User: What chemical problem does this site pose for a binder?

Advisor: The target is a response regulator receiver domain-containing protein from Roseobacteraceae. The site mixes greasy helical side chains with acidic ones, next to a loop carrying basic residues. A binder has to cover the hydrophobic surface without stranding charges away from water. Every structure and outcome here is a computed estimate, and none is a measurement.

User: The binder is a nanobody, and both chains are numbered sequentially.

Target: MANDLAGRTVLLVEDEFLVRLDLSWLLEEHGATVVSAGDLAEGLGHADGAWDVALLDVRLPDGDVFPLAEKLAERSVPLVFHSGHARLERLQRRFPGATILAKPSRNEVLVRTLASQAV

Starting binder: QVKLEESGGGLVQAGGSLRLSCAASERTSSLYLAAWFRQAPGAEREFVAVINWDTGSTYYADSVKGRFTISRDNAKVTVYLQMNNLKREDTAVYFCAVPRRSEDYYMSEDLLYWGQGTQVTVSS

Co-folded model of the target and the binder:
């Protein structure tokens, strides 16, 4: 349970500051290195990084996350979408290899999902 | 249900110091982090500082870095905000906040218990 994400580098995109910080701490407690972004523009600045998995909020203050998700998918970065809305069919059609988690999820489920998807 | 009681506010001259306290009614699994927010008249509530209760890790808003220090006392189930070199812009009601659910879920701002607030007024 501890270190389920050891040696993994996670891109976290989440617009709510305290949620972003809490998630960063959670993932770091499980051994991950986390780089986070609070909006789409900041996330796009990290698109070319070496990511084992990305945890992406769908709606961001400067637009939907799709432009970033497309760049990450082109580089075969596993995607986990973190959504409070029931848009599962559209996300699955556009990103068929991606995993979708409801917001909020239990910490254990979130960590296990990221660990299972990480390359 | 956790109840939060803030204290330590008051009137202070610019450049002075105050120490705020936030006592929780009980130690529960939901008390895995605690934060301070503030709200000036006519403004939206804004983040000030947060502490992870278990690890002691902290984070601060840019406007208060180097002047404010958040800390906790496990035995008293209390979180503190030491405010030094206070400025007129720090005048606000200060609120303590903790998560509304167990540590099994990550935090959401919509899911916080809030204290009733303590007034801090910084005079020139």
């Amino acid at each position: 349970m501890a270190n389920d994400l050891a040696g993994r580098t996670v891109l976290l995109v989440e617009d709510e500051f305290l949620v972003r910080l809490d998630l960063s701490w959670l993932l770091e407690e499980h051994g991950a290195t986390v780089v986070s972004a609070g909006d789409l523009a900041e996330g796009l600045g990290h698109a070319d990084g070496a990511w084992d998995v990305a945890l992406l909020d769908v709606r961001l203050p400067d637009g939907d996350v799709f432009p970033l998700a497309e760049k990450l998918a082109e580089r075969s970065v596993p995607l986990v979408f973190h959504s409070g809305h029931a848009r599962l069919e559209r996300l699955q059609r556009r990103f068929p290899g991606a995993t979708i988690l409801a917001k909020p999820s239990r910490n254990e489920v979130l960590v296990r999902t990221l660990a299972s998807q990480a390359v | 249900q956790v109840k939060l009681e803030e204290s330590g506010g008051g009137l202070v001259q610019a450049g002075g110091s105050l120490r705020l306290s936030c006592a929780a009614s009980e130690r529960t699994s939901s008390l895995y982090l605690a934060a301070w927010f503030r709200q000036a008249p006519g403004a939206e509530r804004e983040f000030v500082a947060v502490i992870n209760w278990d690890t002691g890790s902290t984070y601060y808003a840019d406007s208060v870095k180097g002047r404010f220090t958040i800390s906790r006392d496990n035995a008293k189930v209390t979180v503190y905000l030491q405010m030094n070199n206070l400025k007129r812009e720090d005048t606000a009601v200060y609120f303590c906040a903790v998560p509304r659910r167990s540590e099994d879920y990550y935090m959401s701002e919509d899911l916080l218990y809030w204290g009733q607030g303590t007034q801090v007024t910084v005079s020139s």

The first trial changes the binder's threonine 28 to alanine. How does affinity compare with the start?

Advisor: Predicted affinity is roughly unchanged. Neither side chain at this CDR1 position makes steady contact with the target, so there is probably little to gain or lose. The starting design remains the running best.

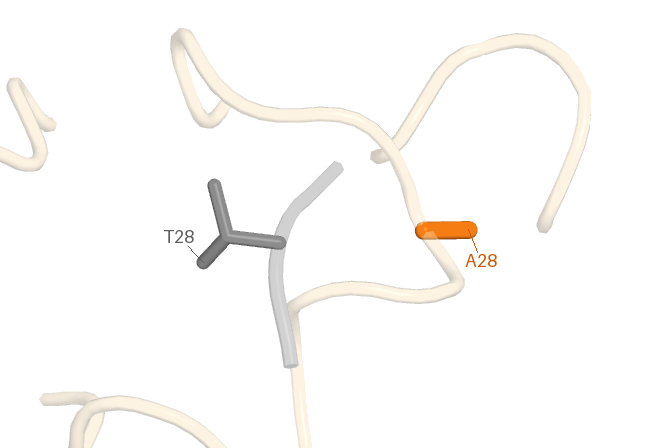
Threonine 28 to alanine, with no target residue near enough to draw; close-ups show old side chains in gray, new ones in orange and target residues in blue. These views use one predicted model apiece and draw its polar contacts as dashes; the text goes by what most predictions agree on, which may be fewer bonds.

User: Is tyrosine 106 to valine beneficial, detrimental or neutral?

Advisor: Beneficial, by prediction, and it becomes the running best. In CDR3, Tyr106 lies against target Val19, Leu23, His82, Pro104, Ser105 and Leu110, and hydrogen bonds to His82. Valine gives up that bond and the Val19 and Pro104 contacts, but pairs its backbone with that of target Ser105. The smaller side chain may let the loop settle more comfortably.

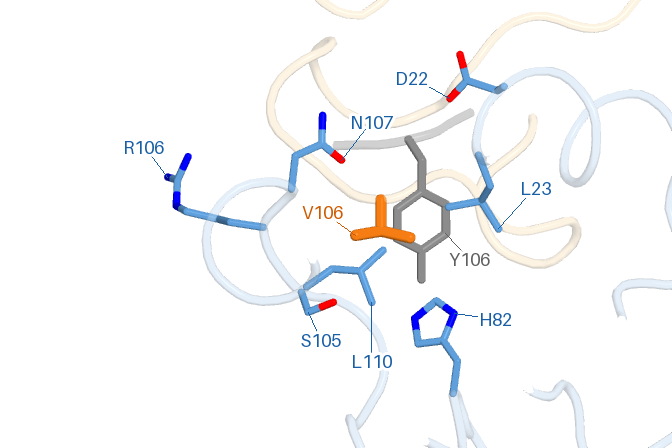
Tyrosine 106 to valine, with target Leu23, His82, Ser105 and Leu110.

User: I need a binder at least as good as the running best. Does glutamate 103 to serine clear that bar?

Advisor: Yes, it is predicted to match it. This CDR3 residue hydrogen bonds to target Asn107 through its backbone, which serine does equally well. The edit is not kept.

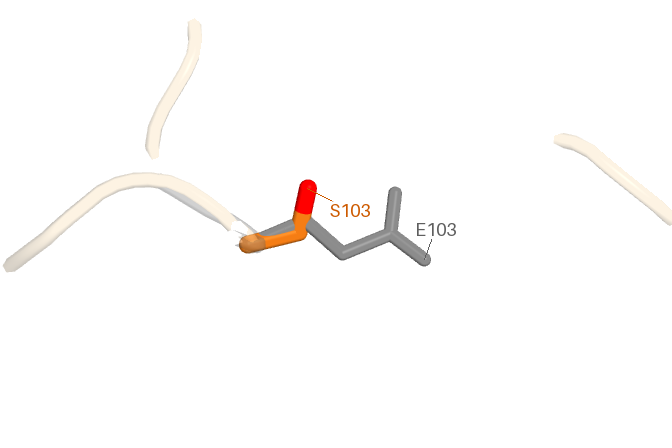
Glutamate 103 to serine, with no target residue close enough to show.

User: True or false: with valine 50 to isoleucine, the binder no longer binds as well as the running best.

Advisor: True, it is predicted to bind less well. Val50 in CDR2 rests on target Leu18. Isoleucine also reaches Leu21, but binder Val106 loses contact with target Ser105, and binder Met107 with target Val19. The extra bulk may nudge CDR3 out of place, and valine stays.

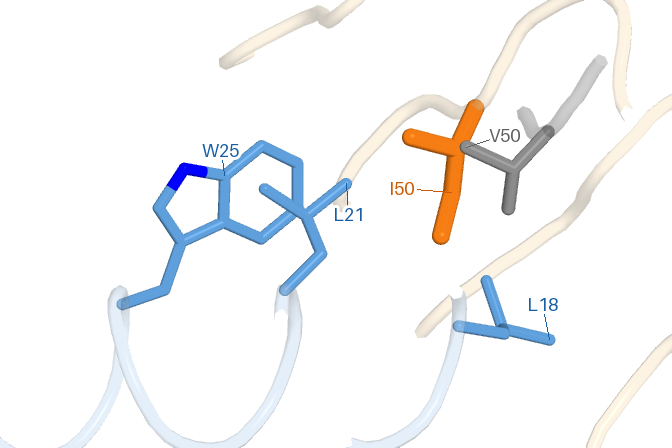
Valine 50 to isoleucine, with target Leu18, Leu21 and Trp25.

User: What does valine 50 to glutamine do to binding strength?

Advisor: Predicted strength drops sharply, and no reliable pose emerges. Glutamine would bring a longer, polar side chain against target Leu18. Together with isoleucine, this suggests that the spot suits something small and hydrophobic.

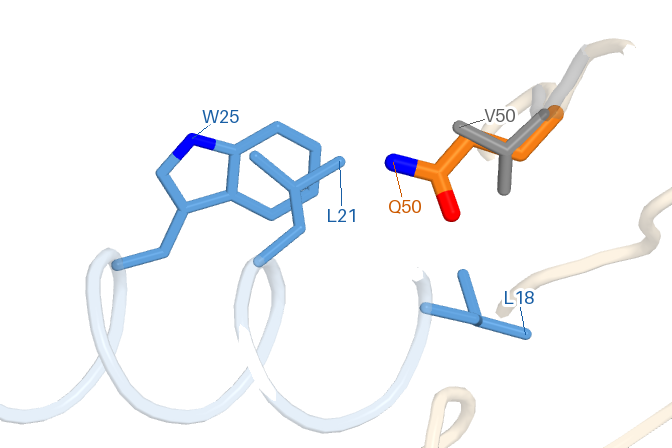
Valine 50 to glutamine, laid onto the earlier pose, with target Leu18, Leu21 and Trp25.

User: Imagine changing only leucine 33 to aspartate. How does affinity compare?

Advisor: It is predicted to be far lower, with no dependable placement of the binder. Leu33 in CDR1 only grazes target Asp22, but aspartate would set one negative charge beside another, a plausible cause. Leucine stays.

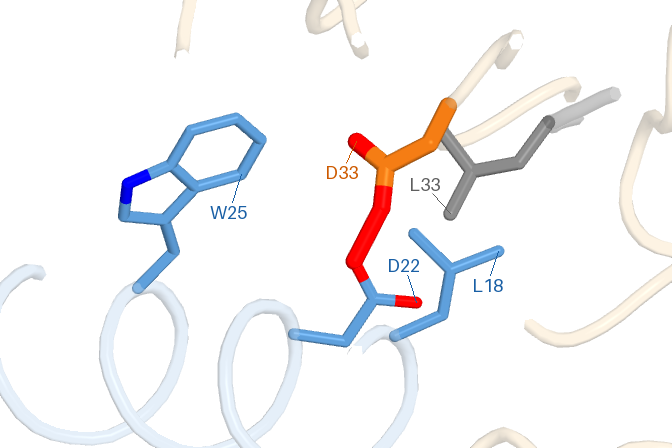
Leucine 33 to aspartate, with target Leu18, Asp22 and Trp25.

User: Which label fits glutamate 109 to lysine?

Advisor: Beneficial in the predictions, so it is carried forward. Glu109 in CDR3 sits near target Asp15 and Glu16, which share its charge. Lysine forms salt bridges with target Asp15 and Asp57, and binder Asp110 gains one with target Lys103. Turning repulsion into attraction probably explains the gain.

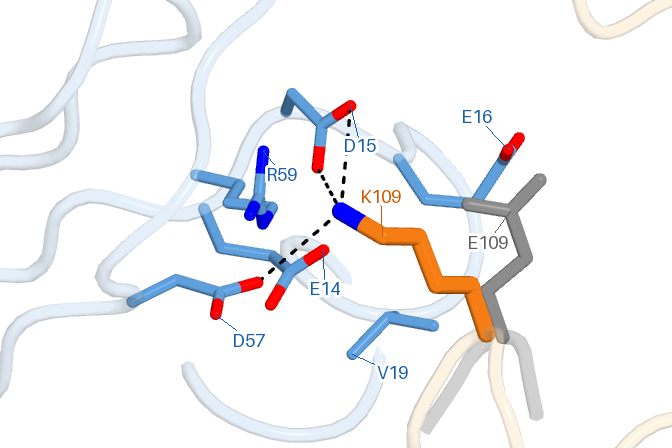
Glutamate 109 to lysine, with target Asp15, Glu16 and Asp57.

User: Does tyrosine 32 to tryptophan at least match the running best?

Advisor: Yes, it is predicted to surpass it and is kept. By now Tyr32 in CDR1 has no steady hold on the target, and tryptophan just brushes target Asp22. Binder Ser108 gains a hydrogen bond to target Lys103, but these small changes do not clearly explain the result.

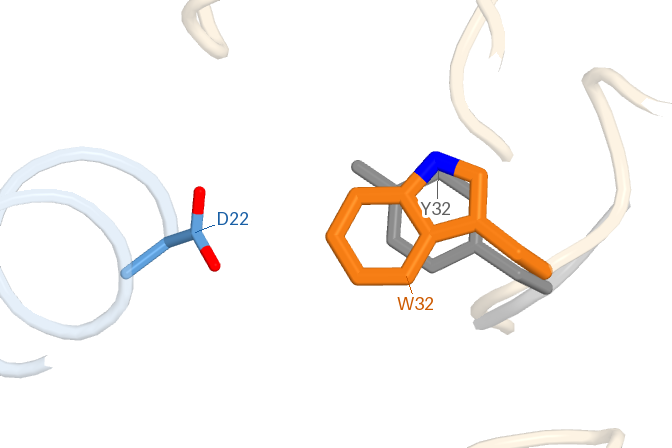
Tyrosine 32 to tryptophan, with target Asp22.

User: True or false: valine 106 to tyrosine weakens binding.

Advisor: True, predicted binding is far weaker, and the pose becomes uncertain. Val106 touches target His82, Ser105 and Leu110, with backbone bonds to Ser105 and Asn107. The ring fits in the starting design, so its trouble here may depend on the surrounding residues. Valine remains.

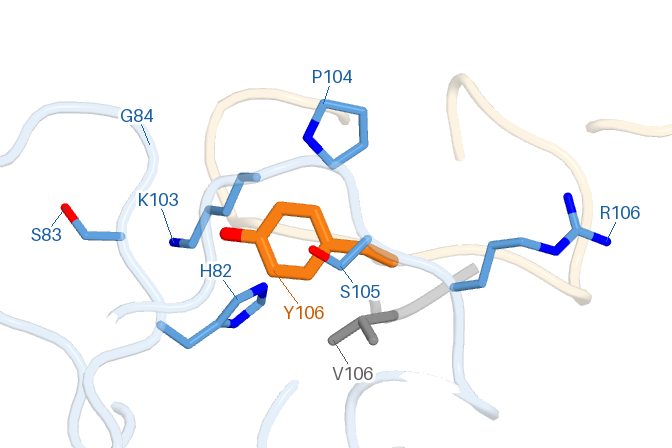
Valine 106 to tyrosine, laid onto the earlier pose, with target His82, Pro104 and Ser105.

User: What is the impact of proline 99 to lysine?

Advisor: Predicted binding strength increases, giving a new running best. Pro99 in CDR3 has no lasting target contact, whereas lysine forms a salt bridge with target Asp22. The pose shifts, and binder Trp32 now hydrogen bonds to Asp22 and lies against target Trp25 and Leu26. These gains seem to outweigh losses that include binder Arg45's salt bridge to target Glu16.

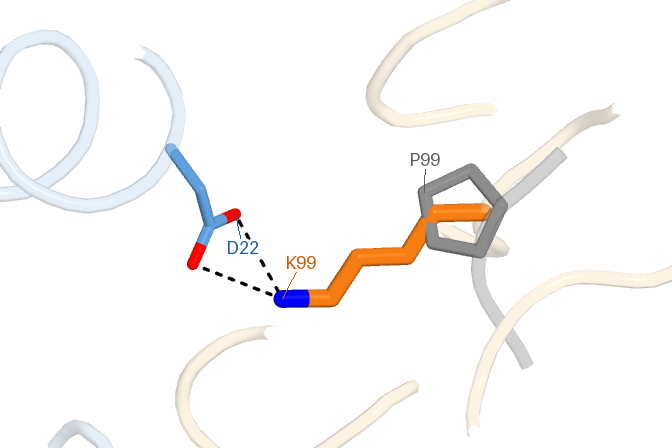
Proline 99 to lysine, with the old binder laid onto the new pose and target Asp22 drawn.

User: How would affinity compare with asparagine 52 to aspartate?

Advisor: It is expected to be far lower. Asn52 in CDR2 rests against target Trp25, which aspartate hardly reaches. The pose moves, and binder Trp32 loses its hold on target Asp22, Trp25 and Leu26. A negative charge is probably costly to shield from water beside that ring, and asparagine stays.

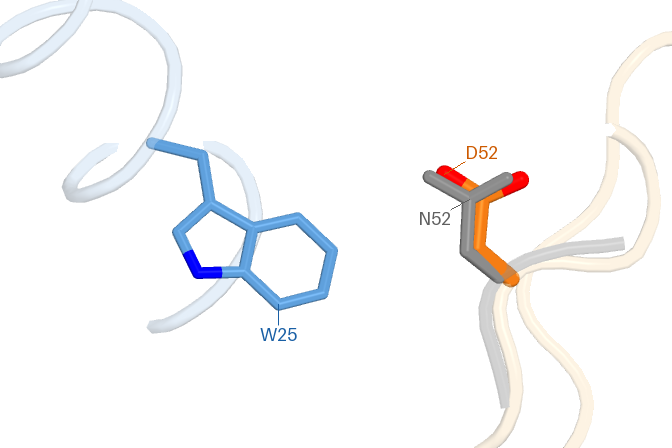
Asparagine 52 to aspartate, with the old binder laid onto the new pose and target Trp25 drawn.

User: How would you label lysine 99 to histidine?

Advisor: Strongly detrimental, as modelled. The salt bridge to target Asp22 disappears with nothing in its place, and binder Val50 and Tyr59 lose contact with target Trp25. Histidine is shorter and mostly uncharged at neutral pH, which likely makes it a poor substitute. Lysine is retained.

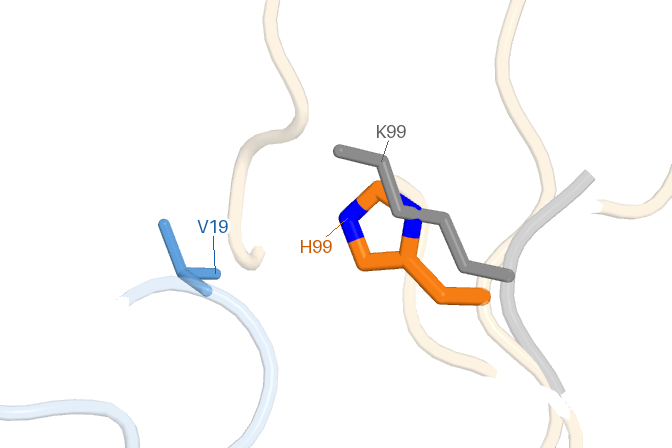
Lysine 99 to histidine, with the old binder laid onto the new pose and target Val19 drawn.

User: Is isoleucine 51 to lysine at least as good as the running best?

Advisor: No, it is predicted to fall far short. Ile51 in CDR2 only skims target Trp25, and lysine makes no steady contact, yet binder Trp32 comes away from target Asp22, Trp25 and Leu26. This isoleucine usually points into a nanobody's core, so a charge there may disturb the loops indirectly. The edit is dropped.

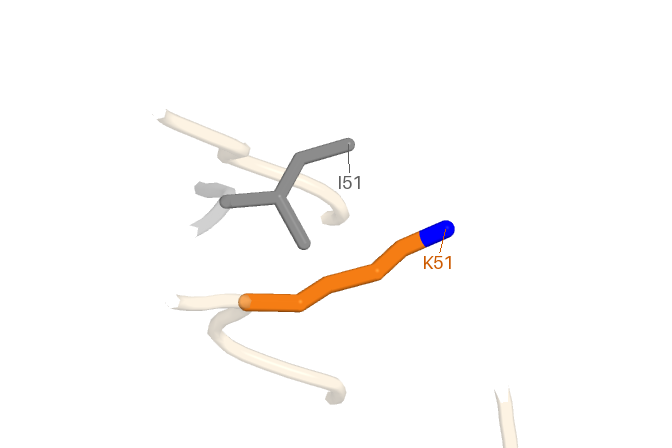
Isoleucine 51 to lysine, with no target residue within drawing range.

User: True or false: valine 106 to tyrosine together with methionine 107 to phenylalanine binds less well than the running best.

Advisor: False, the pair is predicted to bind better, and both edits are kept. Val106 at this stage touches target Leu23 and makes backbone bonds to Ser105 and Asn107. Tyrosine loses the Ser105 bond, but adds target Val19, Asp22, His82, Pro104 and Leu110 and hydrogen bonds to His82. Phe107, like methionine, covers target Leu18, Val19 and Asp22, with a backbone bond to Asp22.

The two rings may fill this surface more completely. Neither edit can take the credit alone, and since tyrosine's earlier poor showing predates Lys99, the reversal cannot be pinned on Phe107.

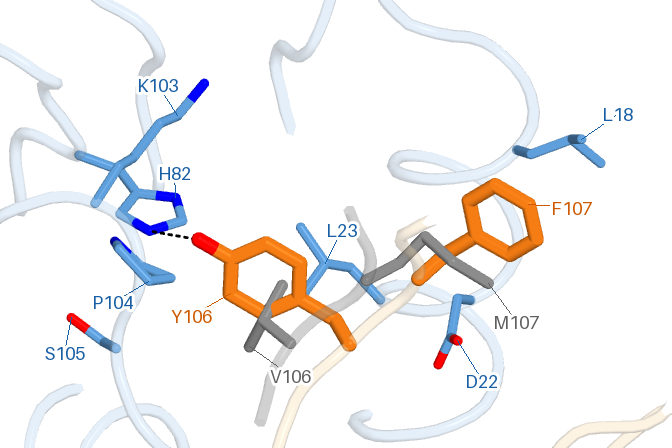
Valine 106 to tyrosine and methionine 107 to phenylalanine, with target Leu18, Asp22, Leu23, His82 and Pro104.

User: How do lysine 99 to arginine and arginine 101 to lysine together affect binding strength?

Advisor: Predicted strength decreases greatly, so neither is kept. Arg99 preserves the salt bridge to target Asp22, but Lys101 loses the one arginine makes with target Glu29. Further along CDR3, binder Asp104 and Tyr106 lose their backbone bonds to target Asn107. Either edit could be responsible, and evidently keeping the charges is not enough.

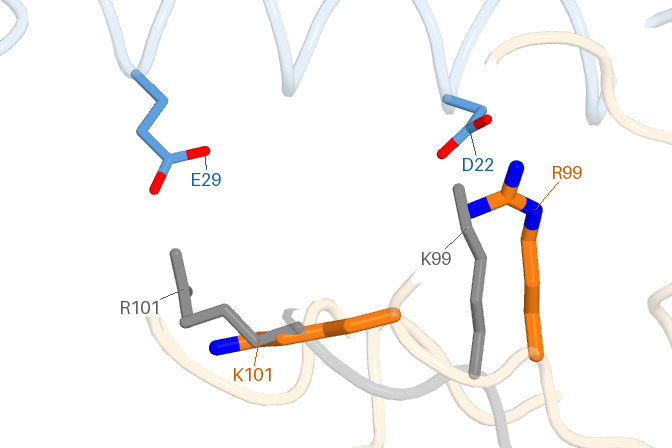
Lysine 99 to arginine and arginine 101 to lysine, with target Asp22 and Glu29.

User: With only lysine 99 to proline, how does affinity compare?

Advisor: Computed affinity is far lower. Proline cannot form the salt bridge to target Asp22, and binder Trp32 again loses target Asp22, Trp25 and Leu26. This mirrors the earlier gain and suggests that Lys99, which stays, helps hold the pose that seats Trp32.

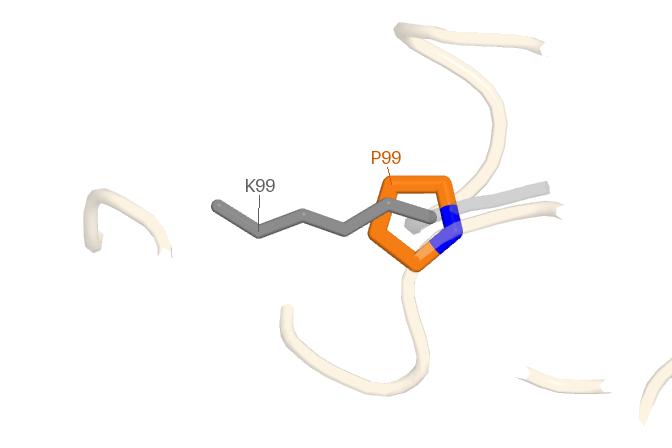
Lysine 99 to proline, with the old binder laid onto the new pose and no target residue near enough to draw.

User: Is tyrosine 105 to glutamate beneficial, detrimental or neutral?

Advisor: Detrimental, according to the prediction. Tyr105 in CDR3 lies along target Pro104, Ser105 and Arg106. Glutamate makes just a backbone bond to target Asn107, with no salt bridge to Arg106, and binder Tyr106 loses its hydrogen bond to target His82. The flat ring probably steadies this stretch, so it remains.

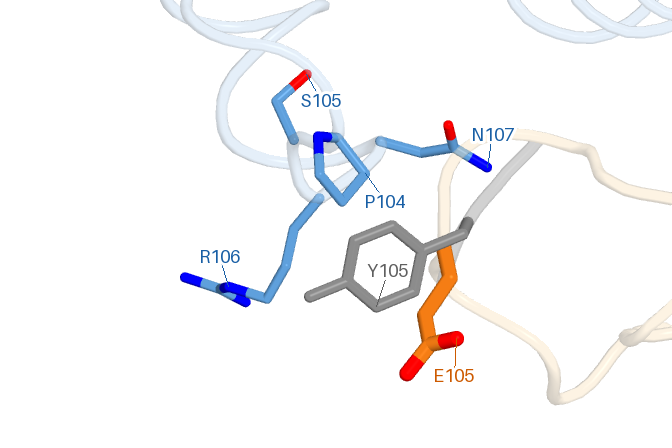
Tyrosine 105 to glutamate, with target Pro104, Ser105, Arg106 and Asn107.

User: Do tyrosine 59 to phenylalanine and phenylalanine 107 to glutamine together meet the bar of the running best?

Advisor: No, the pair is predicted to fall well short and is discarded. Phe59 in CDR2 keeps tyrosine's contacts with target Phe17, Leu21 and Trp25. Gln107 leaves target Leu18, Val19 and Asp22 for His82 and Lys103, and binder Phe47 also loses target Leu18. Uncovering that greasy patch is the likelier cause, though neither edit is tested alone.

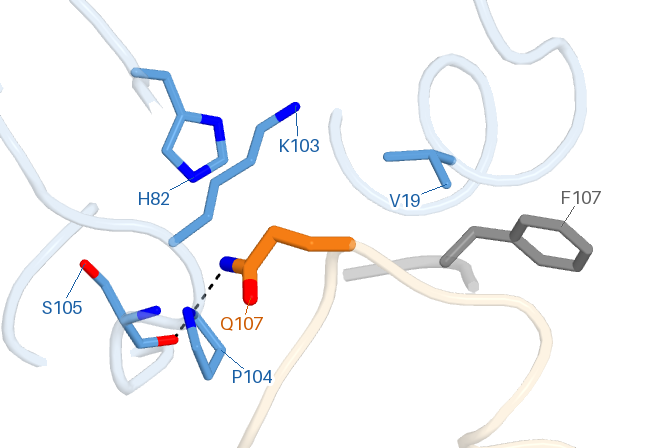
Phenylalanine 107 to glutamine, with the old binder laid onto the new pose and target Val19, His82 and Lys103 drawn.

User: Which design is best overall?

Advisor: It carries tyrosine 32 to tryptophan, proline 99 to lysine, methionine 107 to phenylalanine and glutamate 109 to lysine, with position 106 back at tyrosine. It is predicted to bind far better than the start, with a confidently modelled interface.

Final binder: QVKLEESGGGLVQAGGSLRLSCAASERTSSLWLAAWFRQAPGAEREFVAVINWDTGSTYYADSVKGRFTISRDNAKVTVYLQMNNLKREDTAVYFCAVKRRSEDYYFSKDLLYWGQGTQVTVSS

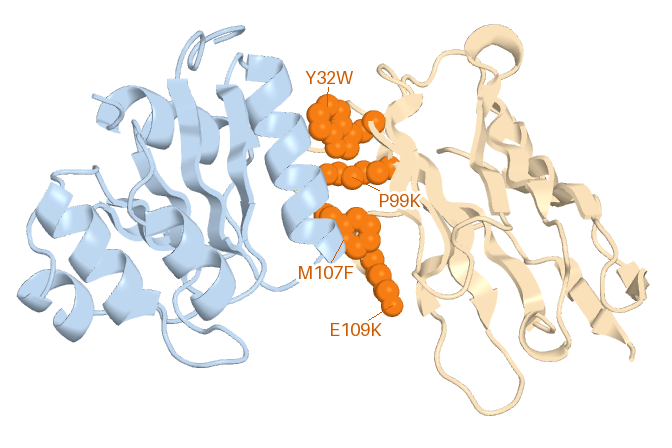
The whole final complex, with the target in pale blue, the binder in pale orange and side chains that differ from the start as orange spheres.

User: What does this target want from a binder?

Advisor: The predictions favor hydrophobic cover over the target helix bearing Phe17, Leu18, Val19 and Trp25. Binder Phe37, Phe47, Tyr59 and Phe107 provide it, with a compact valine at 50 and Trp32 spread across target Trp25 and Leu26. Binder Tyr105 lies along the target loop, while Asp104 and Tyr106 make backbone bonds to target Asn107. Whether 106 does better as valine or tyrosine depends on the rest of the design.

They also favor positive charge facing the target's acids, with binder Lys99 at Asp22 and Arg101 at Glu29. Lysine at 109 is preferred to glutamate, though it has no steady contact in the final pose.

They disfavor acidic residues at binder positions 33, 52 and 105, lysine at 51, larger or polar side chains at 50, proline or histidine at 99, and probably a polar residue at 107.